Target, holo-[acyl-carrier-protein] synthase: MIQGIGVDIIKIERIKKAIERSGKGFIDRVFTIGEQNYCLSMKNKFQHFAVRFAAKEAVLKTFGLGWNSISWKSIEVVNDENGSPMVILHGKIKTVSPGKMFISLSHFEEYAIAFVILEKS

Starting binder, a nanobody: QVKLQQSGGGLVQPGGSLRLSCAASESVRNIYIMGWYRQAPGNQRELVATITIGGDTFYADSVKGRFTISRDNAKNTVYLQMNNLEPGDTAVYYCNLGVILRRNDQIDYWGQGTQVTVSS

Here is the predicted structure of the unmutated complex.
Amino acid sequence: MIQGIGVDIIKIERIKKAIERSGKGFIDRVFTIGEQNYCLSMKNKFQHFAVRFAAKEAVLKTFGLGWNSISWKSIEVVNDENGSPMVILHGKIKTVSPGKMFISLSHFEEYAIAFVILEKS
Amino acid sequence: QVKLQQSGGGLVQPGGSLRLSCAASESVRNIYIMGWYRQAPGNQRELVATITIGGDTFYADSVKGRFTISRDNAKNTVYLQMNNLEPGDTAVYYCNLGVILRRNDQIDYWGQGTQVTVSS
């Protein structure tokens, strides 16, 4: 049964500017080492950072939680063997998660979007 | 079938230290996380510490600064260094290995449990 839906859309330029202004400080606060390694290996690195940022916000929306009480690194986007994105929860939010998450990521021109469904088994 | 072999643990005085180990019985593909949980009698199992395949660590507030999780990728082994132990740390400690099989299938493997007792 679907327990929640979250969507977030963001301008890639917003994330690019945050990274350029704060450098490793912003990156290290928001993204896990695994996420950083993935994004930095890609030619379109800011697009990949932006869609992961949108994914974290979309996940929080499925819980009805704000992100001022949750570490962004507690929500990690990884890719499986087929390249499909998945959400991994860490820390306290992992212990209170009521179910399984499904995620889809996309981009068009200057925007990145993430869509998340929370399903209780 | 993946089996997790735990070692370490035992009886220690308050302020003491212990190191827990957990090794997977075979090479495991698609590990995304390894960690430690604990359960005291009459309580629910609680998260203690986890480490991602990329090296990020997450700790429960009650152990932050005293416990350190680490891993050895070559040996598929995770460690928990427990310093400044307190009577409240007394519990059975369970190793956890998180694996992604396909798409959104996430499977947890659990060790047999190791008793840690901090005598007052």
């Amino acid at each position: 049964m679907i327990q929640g839906i979250g969507v977030d859309i963001i301008k890639i330029e917003r994330i690019k500017k945050a990274i350029e202004r704060s450098g490793k400080g912003f990156i290290d606060r928001v993204f896990t080492i695994g996420e950083q390694n993935y994004c930095l290996s890609m030619k379109n690195k800011f697009q990949h950072f932006a869609v992961r940022f949108a994914a974290k916000e979309a996940v929080l929306k499925t819980f009805g939680l704000g992100w001022n009480s949750i570490s962004w690194k507690s929500i990690e986007v990884v890719n499986d063997e087929n390249g499909s994105p998945m959400v991994i929860l860490h820390g306290k939010i992992k212990t209170v998660s009521p179910g399984k998450m499904f995620i889809s990521l996309s981009h068009f021109e200057e925007y990145a979007i993430a869509f998340v469904i929370l399903e209780k088994s | 079938q993946v089996k997790l072999q735990q070692s370490g643990g035992g009886l220690v005085q308050p302020g003491g230290s212990l190191r827990l180990s957990c090794a997977a019985s075979e090479s495991v593909r698609n590990i995304y996380i390894m960690g430690w949980y604990r359960q005291a009698p009459g309580n629910q199992r609680e998260l203690v510490a986890t480490i991602t395949i990329g090296g990020d660590t997450f700790y429960a507030d009650s152990v932050k600064g005293r416990f350190t999780i680490s891993r050895d990728n070559a040996k598929n082994t995770v460690y928990l260094q427990m310093n400044n132990l307190e009577p409240g740390d007394t519990a059975v400690y369970y190793c956890n290995l998180g694996v992604i099989l396909r798409r959104n299938d996430q499977i947890d493997y659990w060790g047999q449990g190791t008793q840690v007792t901090v005598s007052s």

The site includes helix residues I33, K73, K92, K94 and T95 of the target, strand residues D80, M86, I88 and F102, and loop residues T32, H90 and G91. Numbering is sequential along each chain, without an antibody scheme. All structures and outcomes come from computation, not experiment. Each swap is made in the binder and compared with the best design so far.

## Round 1

What does R to W at position 29, in CDR1, do?

Result: The score is about the same, and R29 stays. Arginine has no steady contact here, and tryptophan only grazes the target's E81. Binder Y37 gains a hydrogen bond to target K94, without evident benefit.

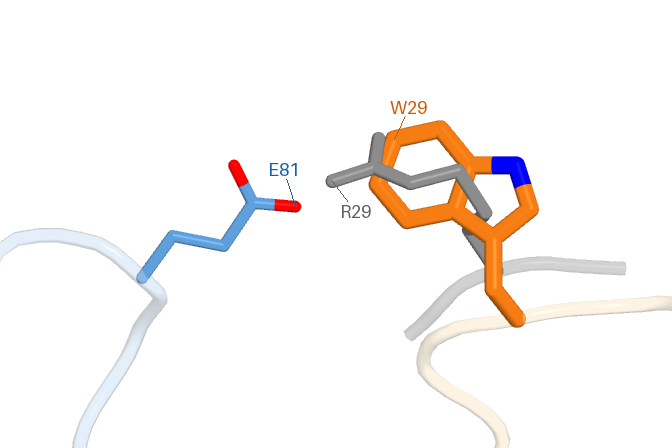
R to W at position 29 near target E81, with the old side chain gray, the new one orange and target residues blue. These views use one predicted model apiece and draw its polar contacts as dashes; the text follows the consensus of the predictions, so the two can differ.

## Round 2

How does N to W at position 104, in CDR3, fare?

Result: The variant is a poorer predicted binder. Asparagine rests against the target's M86 and F102, whereas tryptophan yields no reliable pose. Despite these hydrophobic neighbors, the large ring may not fit.

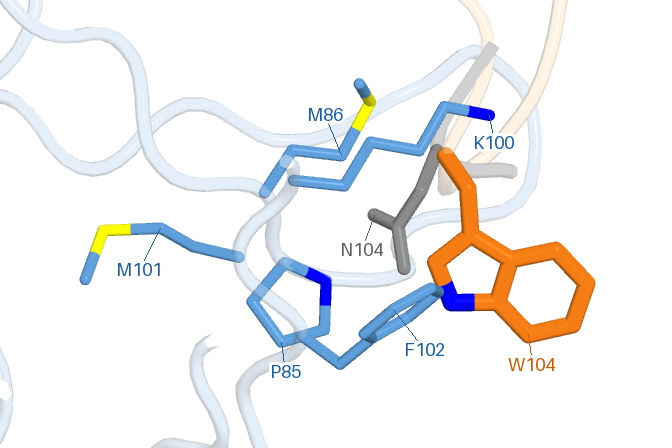
N to W at position 104, with target M86, K100 and F102.

## Round 3

What follows from R to L at position 103, in CDR3?

Result: The modelled interface deteriorates. Arginine only brushes the target's D80, yet leucine leaves the binder's placement uncertain. So faint a contact explains little, though attraction between opposite charges may contribute.

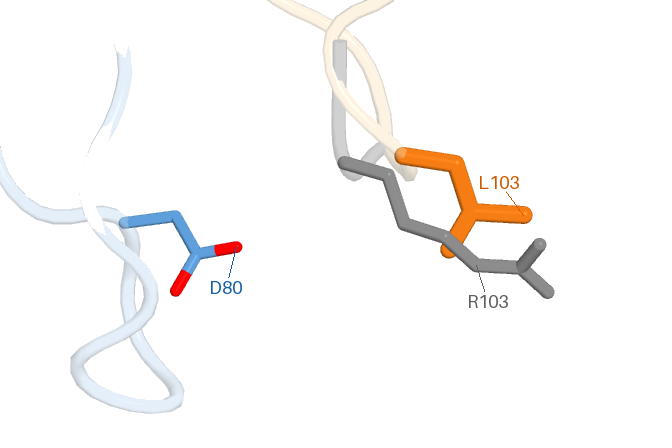
R to L at position 103, with target D80.

## Round 4

What about D to L at position 56, in CDR2?

Result: The variant scores far below the best design so far. Aspartate packs against the target's T32 and I33, hydrogen-bonds to that isoleucine's backbone and forms a salt bridge with target K73. Leucine can make neither polar bond, which probably explains why no dependable pose emerges.

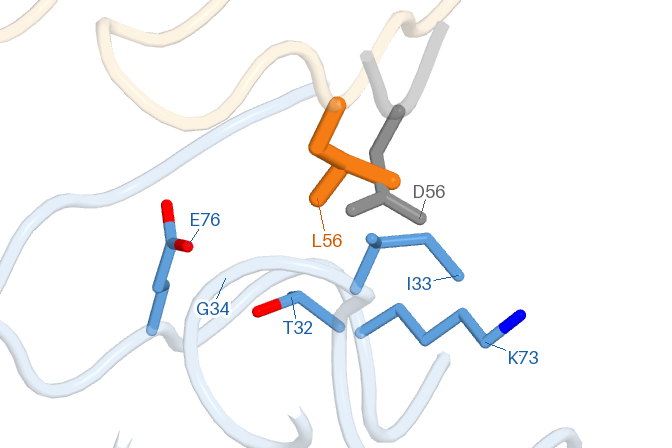
D to L at position 56, with target T32, I33 and K73.

## Round 5

How does I to Y at position 100, in CDR3, compare?

Result: The two score about level, so I100 stays. Isoleucine lies against the target's M86 and I88, tyrosine against M86 alone, while binder F58 gains contact with target S74. A ring seems tolerated here.

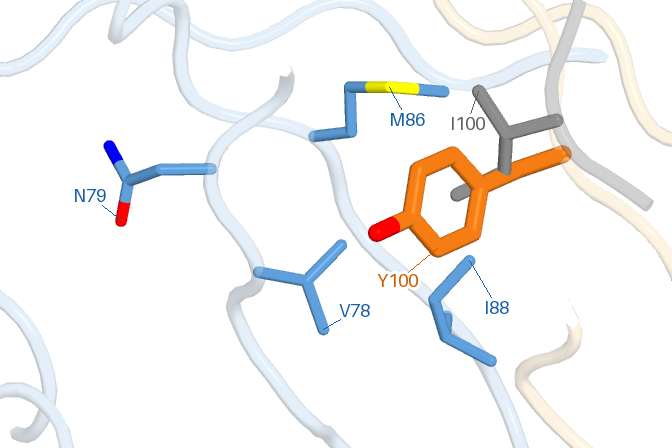
I to Y at position 100, with target M86 and I88.

## Round 6

What happens with F to T at position 58, in CDR2?

Result: The swap is predicted to destabilize the complex greatly. Phenylalanine presses against the target's K73 and H90; with threonine, no pose is trustworthy. A small polar side chain presumably cannot replace the ring's broad surface.

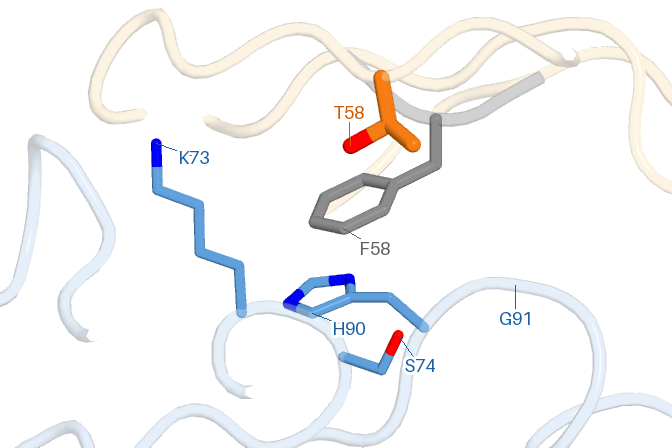
F to T at position 58, with target K73 and H90.

## Round 7

What does Q to E at position 106, in CDR3, do?

Result: This is a poorer predicted binder, with an uncertain pose. Glutamine hydrogen-bonds to the backbone of target V87 and packs against I88. Glutamate has a similar shape, but its charge may be costly beside this hydrophobic patch.

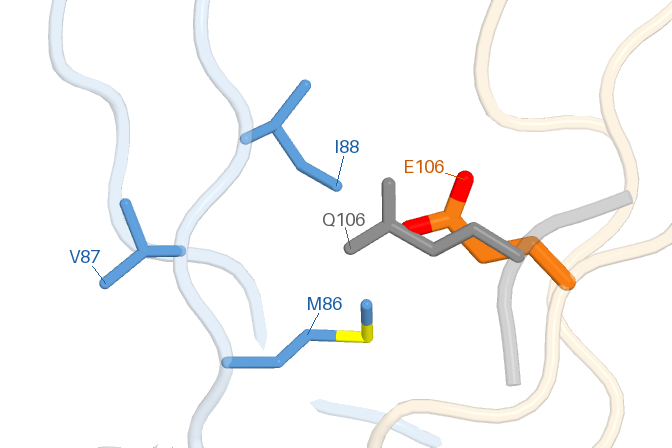
Q to E at position 106, with target M86, V87 and I88.

## Round 8

How does Y to V at position 32, in CDR1, fare?

Result: The modelled interface improves greatly, and V32 is carried forward. Both side chains pack against the target's I88, so the contacts alone do not explain the gain. Compact valine may simply fit more comfortably.

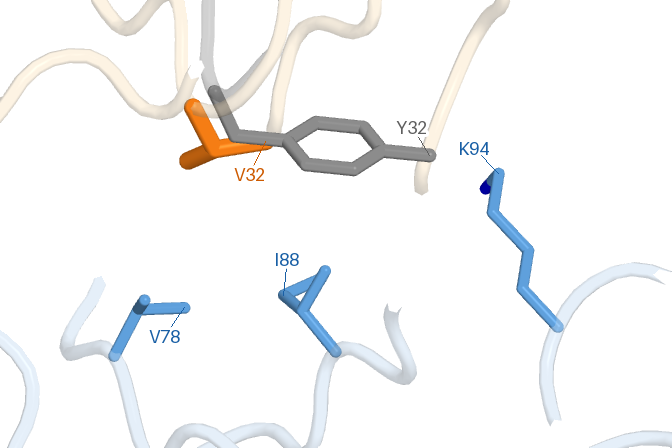
Y to V at position 32, with target V78, I88 and K94.

## Round 9

What follows from I to L at position 33, in CDR1?

Result: The score hardly moves, and isoleucine stays. It packs against the target's H90, while leucine only skims H90 and K94. Binder N30 also loses its contacts with target E81, and binder N104 with target M86, at little apparent cost.

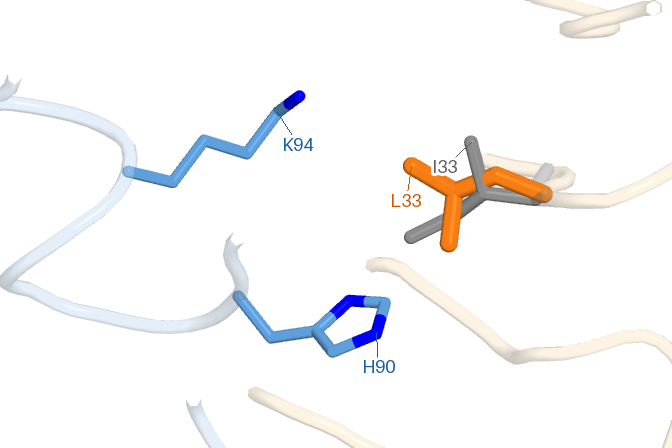
I to L at position 33, with target H90 and K94.

## Round 10

What about R to Y at position 29, in CDR1?

Result: The variant scores below the best design so far. In the V32 design, arginine forms a salt bridge with the target's E81, whereas tyrosine finds no lasting contact. Losing that bridge, absent when tryptophan was tried, may explain the drop.

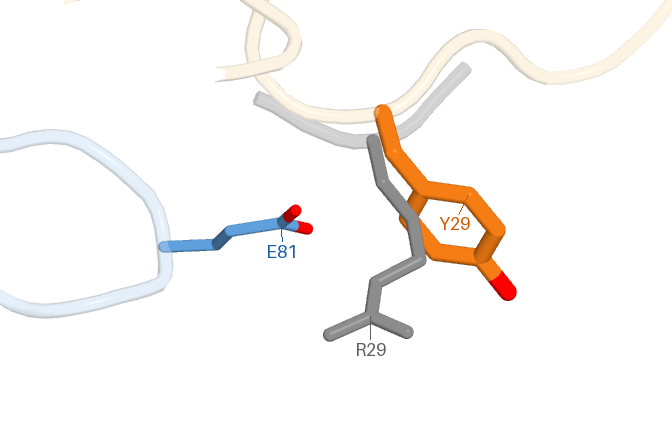
R to Y at position 29, with target E81.

## Round 11

How does F to Y at position 58, in CDR2, compare?

Result: The modelled interface deteriorates. Phenylalanine now contacts the target's K73, S74 and H90, but tyrosine lies against G91 and K92 instead. The added hydroxyl seems to displace the ring from its preferred seat.

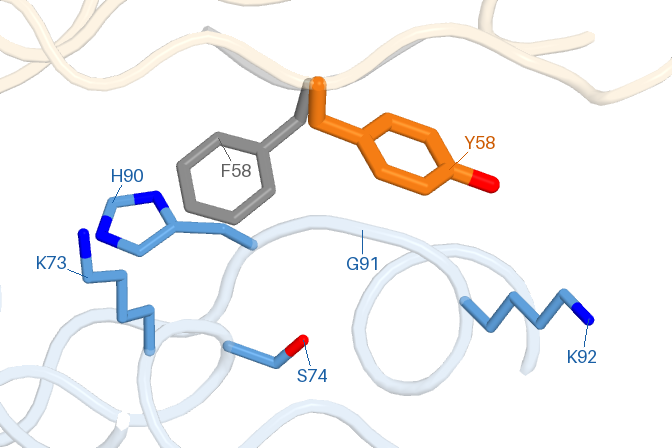
F to Y at position 58, with target K73, S74, H90, G91 and K92.

## Round 12

What happens with T to V at position 52, in CDR2?

Result: The variant is a far poorer predicted binder. Threonine sits against the target's H90, and valine gives no reliable pose. Their shapes are similar, suggesting that the hydroxyl matters, though the contacts do not show how.

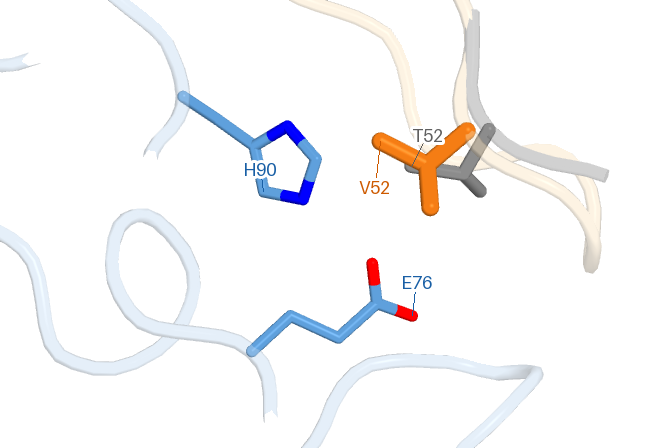
T to V at position 52, laid onto the earlier design's pose, with target E76 and H90.

## Round 13

What does G to L at position 55, in CDR2, do?

Result: The swap is predicted to destabilize the complex. Both residues only graze the target's I33, and binder N104 loses contact with target M86. The loop may need glycine's flexibility.

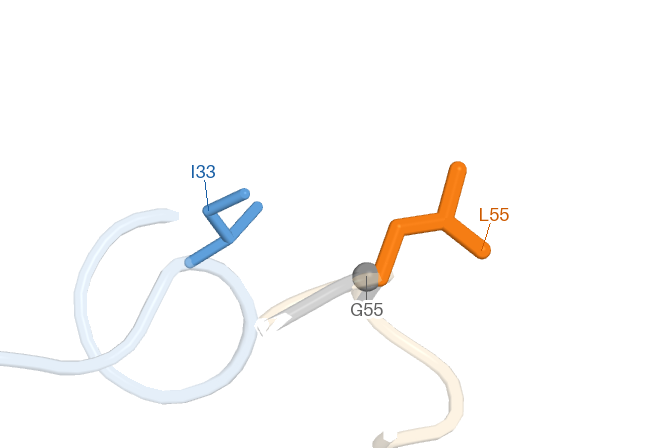
G to L at position 55, with target I33.

## Round 14

How does I to T at position 100, in CDR3, fare?

Result: It scores below the best design so far. Isoleucine here meets the target's D80 and M86, threonine only M86. Since tyrosine was tolerated, this position probably needs more nonpolar bulk than threonine offers.

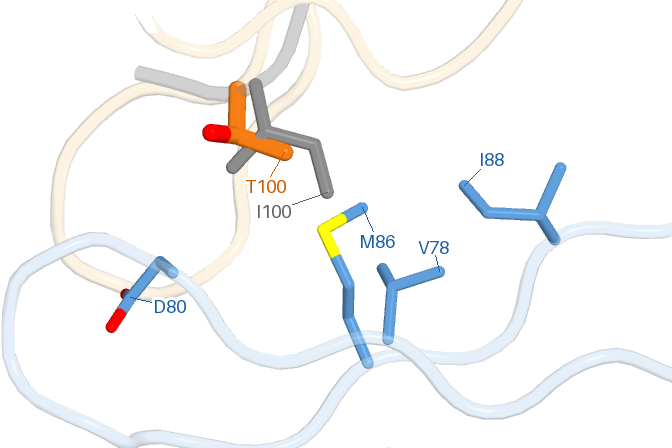
I to T at position 100, with target D80 and M86.

## Round 15

What follows from I to E at position 33, in CDR1?

Result: The variant is a better predicted binder, and E33 is kept. Glutamate preserves isoleucine's packing against the target's H90, adding a hydrogen bond to it and a salt bridge with target K94. These bonds, impossible for isoleucine or leucine, apparently outweigh lost packing between binder N30 and target E81, and binder I100 and target D80.

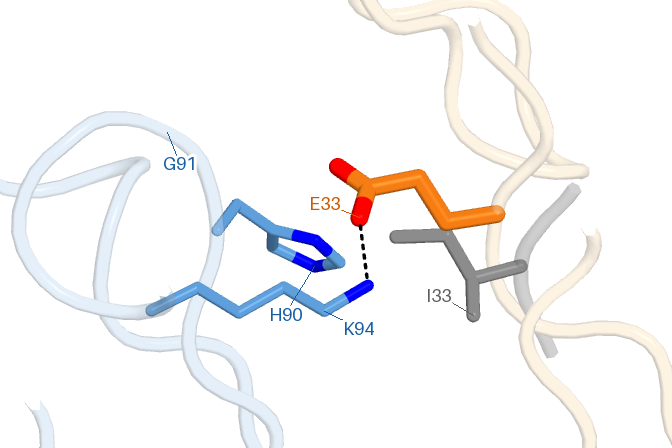
I to E at position 33, with target H90 and K94.

## Round 16

What about Q to V at position 106, in CDR3?

Result: The modelled interface improves, and V106 is kept. Glutamine by now only brushes the target's I88; valine lightly touches both M86 and I88, while binder R29 loses its salt bridge with target E81. These slight contacts hardly explain the gain, but a nonpolar residue may suit the patch better than glutamine or glutamate.

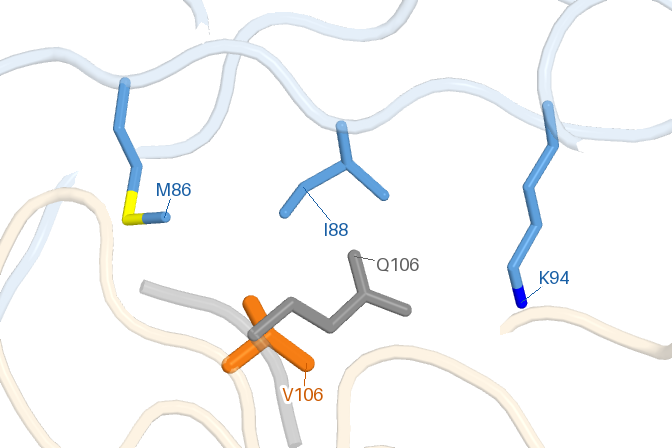
Q to V at position 106, with target M86 and I88.

## What the target wants

The best design overall combines V32, E33 and V106, scores far above the start and has a confidently predicted interface.

Final binder: QVKLQQSGGGLVQPGGSLRLSCAASESVRNIVEMGWYRQAPGNQRELVATITIGGDTFYADSVKGRFTISRDNAKNTVYLQMNNLEPGDTAVYYCNLGVILRRNDVIDYWGQGTQVTVSS

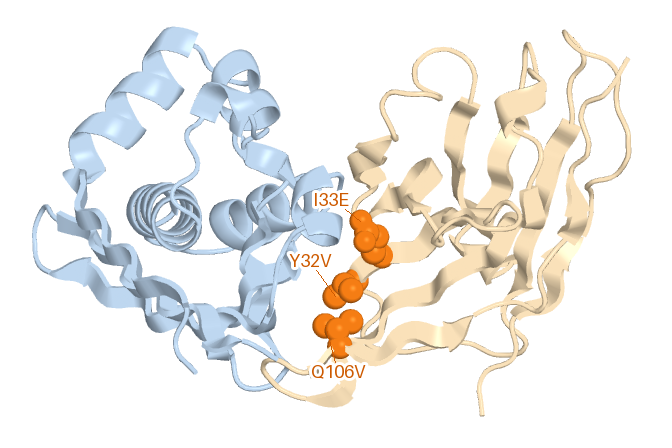
The final complex, with the target pale blue, the binder pale orange and side chains that differ from the start as orange spheres.

The predictions favor acidic binder residues facing the target's lysines: D56 with K73, E33 with K94 and the untested D61 with K92. Around target H90, they favor phenylalanine at binder position 58 and threonine at 52. Near the target's hydrophobic M86 and I88, they favor compact valines at binder positions 32 and 106, and isoleucine or tyrosine at 100. Binder G55, R103 and N104 are preferred to the replacements tried.

The predictions argue most strongly against leucine at binder position 56, threonine at 58 and valine at 52. They also discourage tyrosine at 29, 32 or 58, threonine at 100, tryptophan at 104 and glutamate at 106.